# Side-chain replacements in a minibinder against Curtobacterium ribonuclease VapC

Target, ribonuclease VapC from Curtobacterium: MVLDANVVIALLDEGDGLHERAYDLVEDHAWDEFCTSALTLAEMLVRPASRGHADRERGTIERLGVSVVPVTGRTARWAADMRASRRLGMPDAVVLVTAQAVHGQLATFDRKLRRIAQAEGLDLAEP

Starting binder, 72 residues: MTKREENLMVFRKLMILGFLAERREGIPPPDWEIEDYDELFDEVFPEEPEEISEEDAEAILEFAKEYARRVR

Predicted structure:
């Protein structure tokens, strides 16, 4: 299962309005392997980094068993095509093509990204 | 991954979820290392299961919630 940044951010922040939804999603998929792109990991860590907690948050993500998928030149090319054809921001395009590359479900709370993922034939993890 | 590695991954996830479920504002959840989870797994499952069942998952979650309530 490929995790979008908004799922992991909500899971790790009890003050997030989607915290309980992220908890339920991860609980329902506890037997699935989790991964995220290297770019998505960077997004998750921006706010922790500004607060001096990036190492702690990265450690929790690692202990949750979230593997990191590199953004290769081939993946980058694929993300560029997806962004151009689907009018996605680059982070969303990378999430989508990462899910395609690993043949995995996509976990995200972004409604536009969910709609485009369905149009691309991806399975979605239900919130 | 081996079956053991899969079971340990599921066990850590469920423990961390239970810790997060009982989180109180301003109080960090328990900060265990991978080794702490793996030691507890071996105590809870002295004979390694084929797979963590949904019944086991519920018990693990409740244990983690109880633990988090007591250690703050």
């Amino acid at each position: 299962m490929v995790l979008d940044a908004n799922v992991v951010i909500a899971l790790l922040d009890e003050g997030d309005g989607l915290h309980e939804r992220a908890y339920d999603l991860v609980e329902d998929h506890a037997w699935d392997e989790f991964c995220t792109s290297a770019l998505t990991l960077a997004e998750m860590l921006v706010r922790p980094a500004s607060r001096g907690h990036a190492d702690r948050e990265r450690g929790t993500i690692e202990r949750l068993g979230v593997s990191v998928v590199p953004v290769t030149g081939r993946t980058a090319r694929w993300a560029a095509d997806m962004r151009a054809s689907r009018r996605l921001g680059m982070p969303d395009a990378v999430v989508l093509v990462t899910a395609q590359a690993v043949h995995g479900q996509l976990a995200t709370f972004d409604r536009k990204l969910r709609r485009i993922a369905q149009a691309e034939g991806l399975d979605l993890a239900e919130p | 991954m081996t079956k053991r590695e899969e079971n340990l991954m599921v066990f850590r996830k469920l423990m961390i979820l239970g810790f997060l479920a009982e989180r109180r504002e301003g109080i960090p959840p328990p900060d265990w290392e991978i080794e702490d989870y793996d030691e507890l797994f071996d105590e809870v499952f002295p004979e390694e299961p084929e797979e963590i069942s949904e019944e086991d998952a519920e018990a693990i979650l409740e244990f983690a919630k109880e633990y988090a309530r007591r250690v703050r």

The site comprised a largely helical target surface, including L11, L12, Y23, V26, R63 and L64, and an adjoining loop from A30 to E33. Binder helix 1 lay across this surface. The binder loop at positions 31–33 met target R63, while binder I52 and helix 3 met target W31.

All structures and outcomes described here came from computation, and no affinity was measured. Each mutant was built on and compared with the best design up to that point, called the reference. Replacements always refer to binder positions.

## Helix 1 and the centre of the site

Carrying M9K/K13F, the binder was predicted to be greatly impaired in binding relative to the starting reference. Binder M9 had rested against target E33. Binder K13 had hydrogen-bonded to the backbone of target A30 and D32 and packed against A30, F34 and L64. A phenylalanine side chain cannot donate such bonds, which may explain the loss, but the mutant could not be placed reliably and neither replacement was tested alone.

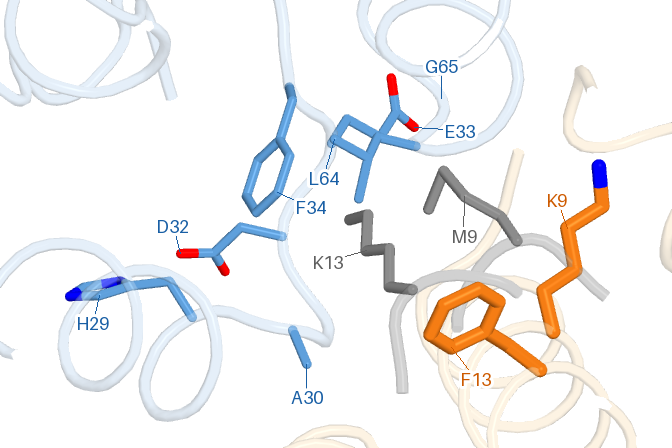
M9K/K13F laid onto the reference pose near target A30, D32, E33 and F34, with old side chains gray, new ones orange and target residues blue. Dashes in these pictures mark polar contacts in a single prediction; only those that persist from model to model count as bonds in the text.

The K13R/I16V mutant was modelled as a much weaker binder than the reference. Alongside the change at position 13, it shortened binder I16, which had lain against target R63 and L64. No dependable complex emerged, and this mutant alone could not apportion the loss.

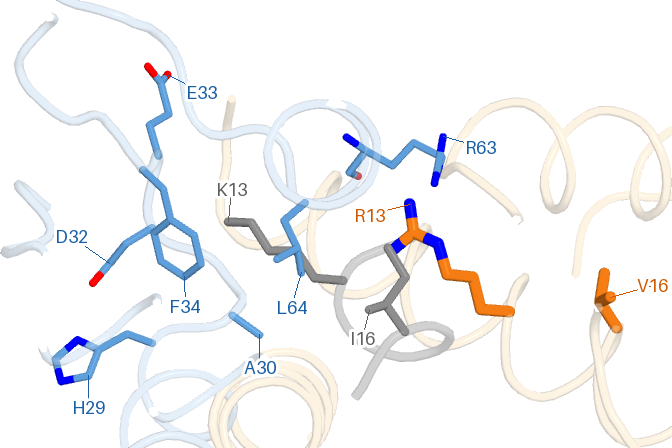
K13R/I16V superimposed on the reference pose, with target A30, D32, F34, R63 and L64.

For I16V alone, predicted affinity fell sharply, again without a well-defined binding mode. Valine is one carbon smaller than isoleucine and may have reached target R63 and L64 less well. This replacement was sufficient to account for the preceding result, leaving the effect of K13R open.

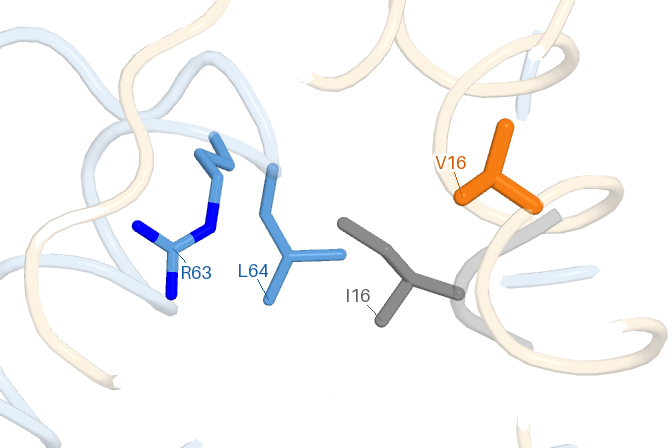
I16V laid onto the reference pose beside target R63 and L64.

I16V/L17K gave a far worse predicted binder. Binder L17 had packed against target Y23, V26 and E27, and a charged lysine would plausibly be costly to bury there. However, the mutant's placement was uncertain, and I16V was already damaging by itself.

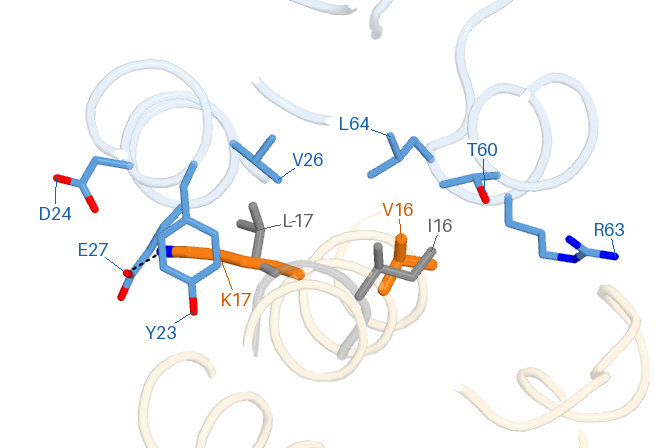
I16V/L17K with target Y23, V26, E27, R63 and L64.

With M9R, the binder was severely impaired in computed binding. Arginine might in principle have paired with target E33, which the methionine had touched, but no reliable complex was obtained. Both mutants with a positive charge at position 9 thus fared badly despite the neighbouring acid, and the starting design remained the reference.

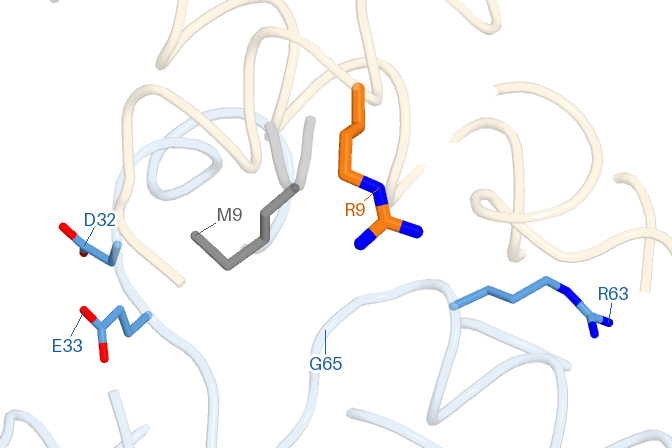
M9R superimposed on the reference pose near target D32, E33, R63 and G65.

## Around target W31 and R63

The E54W mutant was about equal to the reference in predicted binding. Tryptophan kept the glutamate's contact with target W31 and also reached target D28, while the salt bridge from binder D31 to target R63 disappeared. The larger side chain brought no net benefit and was not retained.

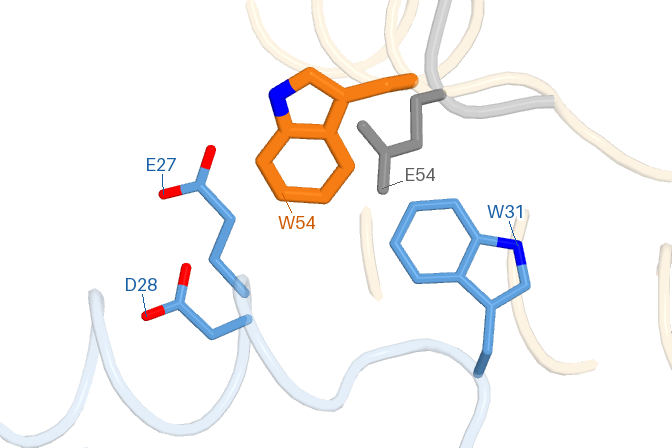
E54W beside target E27, D28 and W31.

For the E6K mutant, predicted affinity rose substantially. Binder E6 had made no persistent target contact, whereas K6 lay against target W31. Nearby, binder M9 gained packing with target W31 and D32, and binder V10 with target A30, although binder D31 lost its salt bridge. Lysine's long aliphatic stem suits an aromatic ring, and reversing the charge may also have eased the approach to the acidic target residues D32 and E33. The E6K mutant became the reference.

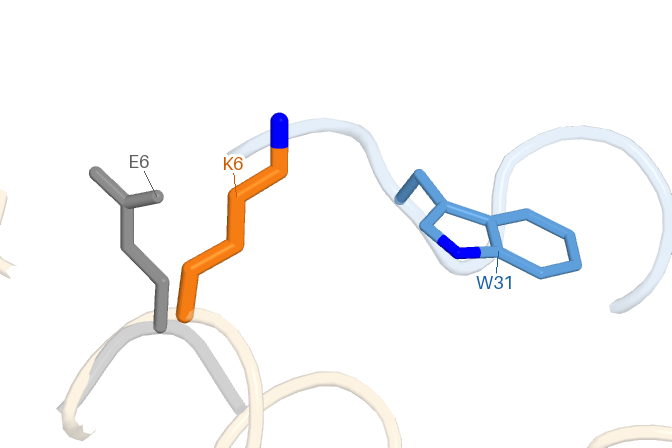
E6K next to target W31.

I16Q/E54K produced essentially no change in predicted binding and was set aside. Binder Q16 preserved the packing against target R63 and L64 and added a hydrogen bond to R63, while binder K54 only grazed target W31. Other contacts shifted in both directions along helix 1. Glutamine reaches farther than valine, so length may matter more than strict hydrophobicity at position 16, although E6K and E54K complicated that comparison.

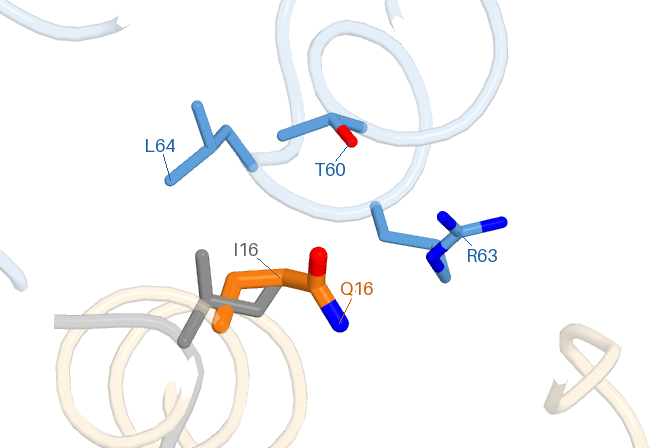
I16Q with target T60, R63 and L64.

Carrying E33D/I52N, the binder was greatly impaired in modelled binding. Binder E33 had formed a salt bridge with target R63, which the shorter aspartate scarcely reached. Binder N52 lacked the backbone hydrogen bond that I52 had made to target W31, perhaps because the loop had shifted. Packing of binder A21 on target Y23 and binder E54 on target W31 was also lost. Either replacement could have been responsible.

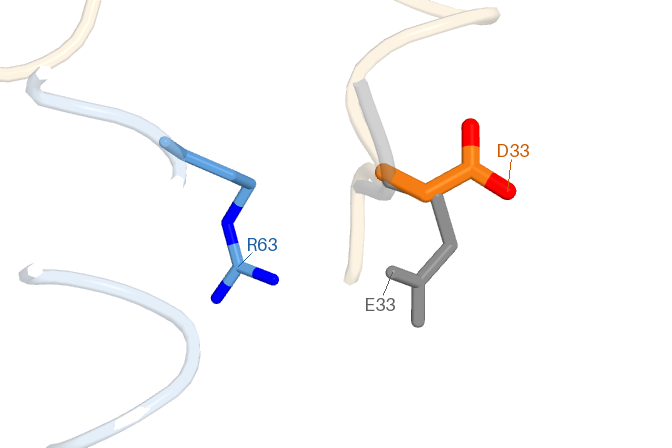
E33D beside target R63.

## The target's A30–F34 segment and the binder's periphery

The K13R/K65Y mutant was a stronger predicted binder than the reference. Binder R13 kept the lysine's hydrogen bonds to the backbone of target A30 and D32, added another to the backbone of L64, and packed against V26, A30 and F34. Binder K65 had only brushed target Y23, and Y65 made no lasting contact. Elsewhere, binder M9 lost its packing, binder D31 regained its salt bridge and binder E51 met target W31. Both replacements were carried forward with E6K.

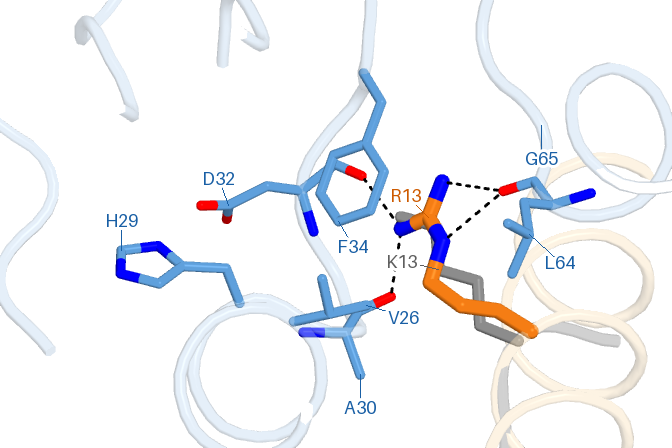
K13R among target V26, A30, D32, F34 and L64.

For the R13K reversion, which left Y65 in place, predicted affinity fell. Lysine still bonded to the backbone of target A30 and D32, but lost the bond to L64 and the packing against V26. This isolated a benefit of arginine, probably because its broad guanidinium group can bridge backbone carbonyls from separate target segments. Binder R13 was kept.

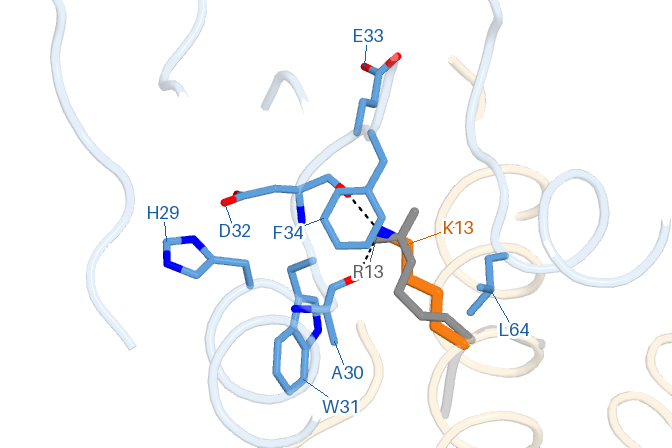
R13K with target A30, D32, F34 and L64.

E48D left predicted binding about the same. Neither acid engaged the target consistently from this binder loop position, so shortening the side chain presumably had little to disturb. The reference was unchanged.

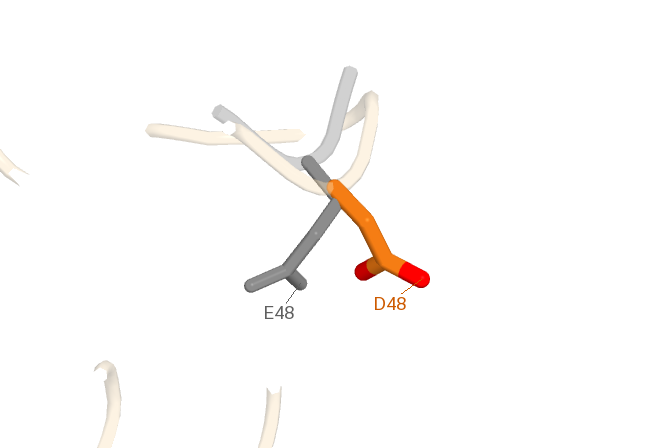
E48D, with no target residue close enough to be drawn.

## The flanks at target L11 and W31

With L20D, the binder was strongly impaired in computed binding. Binder L20 had packed against target L11 and made a backbone hydrogen bond to target H19. Aspartate also bonded to H19 but gave up the L11 contact, and binder R13 lost its packing against target V26. The likely cost was exchanging a hydrophobic contact for a carboxylate beside nonpolar side chains.

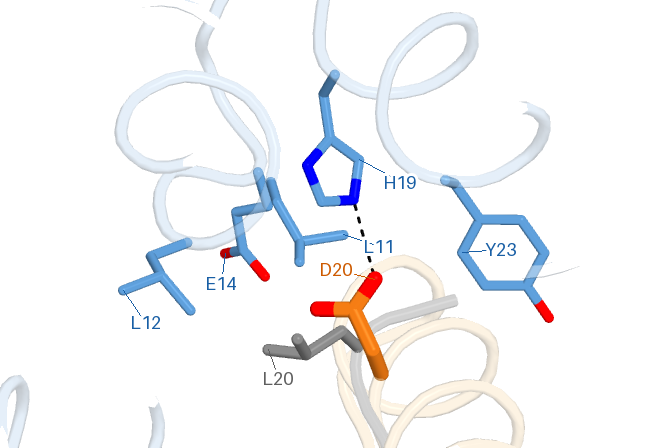
L20D near target L11, L12, E14, H19 and Y23.

The E54R mutant differed little from the reference in predicted binding and was not kept. Binder E54 made only a glancing contact with target W31 in this background, whereas arginine lay against it. Together with the tryptophan and lysine mutants, this suggested that position 54 was tolerant of both size and charge.

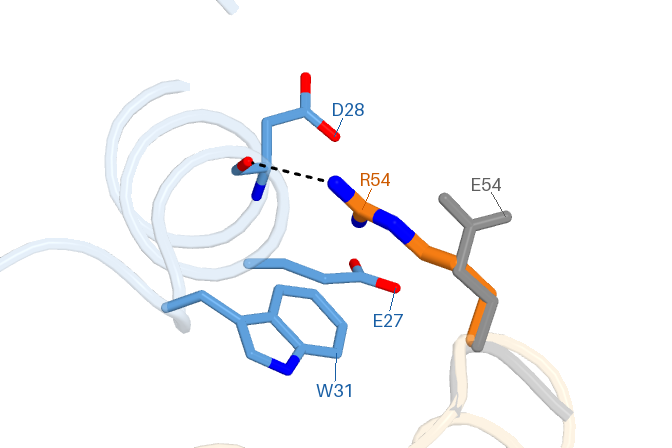
E54R beside target E27, D28 and W31.

## Helix 1 and the binder loop facing target R63

For the R12Y mutant, predicted affinity fell. Both side chains made only marginal contact with target R63, so their direct contacts did not explain the result. Binder D31 and I34 lost their interactions with R63, which suggested an indirect effect on that part of the binder.

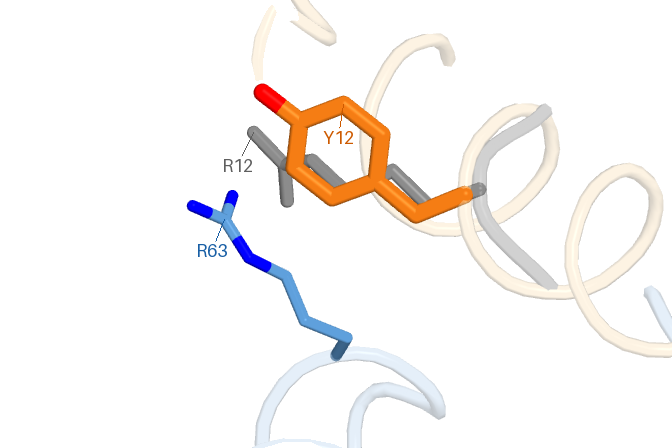
R12Y near target R63.

R13W/D31E yielded a far worse predicted binder, with no trustworthy placement on the target. Binder D31 had touched target R56 and formed a salt bridge with target R63, and glutamate preserved its charge. The bulky tryptophan was the likelier cause, since it could hardly reproduce the hydrogen bonds from binder R13 to the target backbone, but the replacements were not separated.

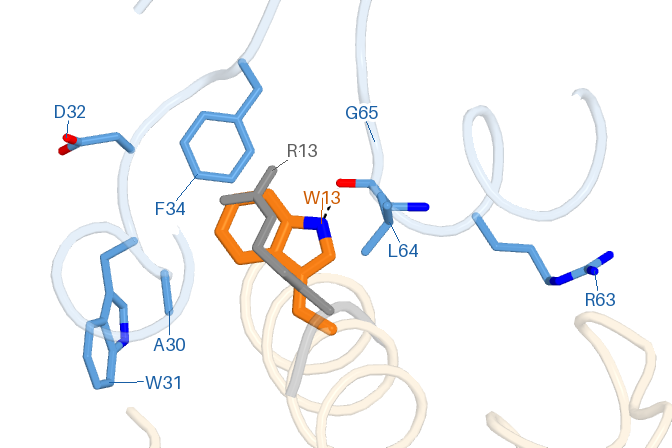
R13W laid onto the reference pose near target A30, D32, F34 and L64.

Carrying W32L, the binder was improved in predicted binding and became the reference. Position 32 hydrogen-bonded to target R63 through its backbone both before and after, so its own contacts did not account for the gain. Elsewhere, binder L14 gained packing against target A30, and binder L17 and R24 gained hydrogen bonds to target Y23 and H19, respectively. Binder L20 lost its bond to target H19, binder D31 its salt bridge, and binder E51 its contact with target W31. The smaller side chain may have allowed helix 1 to settle differently.

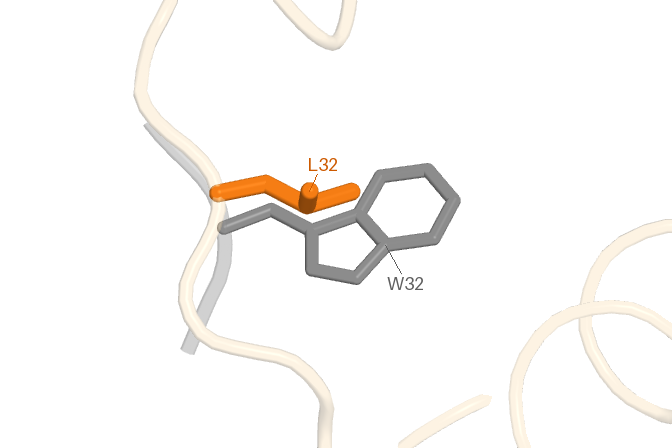
W32L, with no target residue near enough to be shown.

## The assembled interface

The best design overall carried E6K/K13R/W32L/K65Y. Its interface was modelled with confidence, and it was predicted to bind far better than the starting design.

Final binder: MTKREKNLMVFRRLMILGFLAERREGIPPPDLEIEDYDELFDEVFPEEPEEISEEDAEAILEFAYEYARRVR

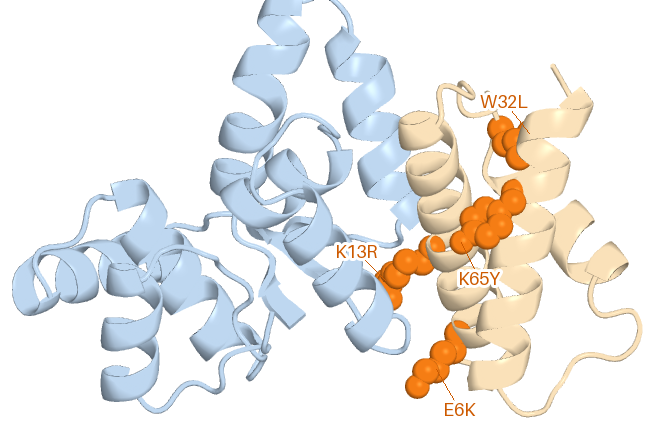
The whole final complex, with the target pale blue, the binder pale orange and the side chains that differ from the start as orange spheres.

The predictions favored a binder anchored by helix 1, with arginine at position 13 bonding to the backbone of target A30, D32 and L64. Around it, they supported keeping leucine at 17 against target Y23 and V26, leucine at 20 against target L11, and a side chain at 16 long enough to reach target R63 and L64. Lysine was strongly preferred to glutamate at binder position 6, although its contact with target W31 did not persist in the final model, and leucine was preferred to tryptophan at 32. Binder E33 and I52, tested only together, appeared worth preserving for their bonds to target R63 and W31.

The predictions disfavored arginine at binder position 9, tyrosine at 12, valine at 16 and aspartate at 20, as well as both double mutants with an aromatic residue at 13. Binder positions 48 and 54 tolerated the replacements tried but offered no predicted gain.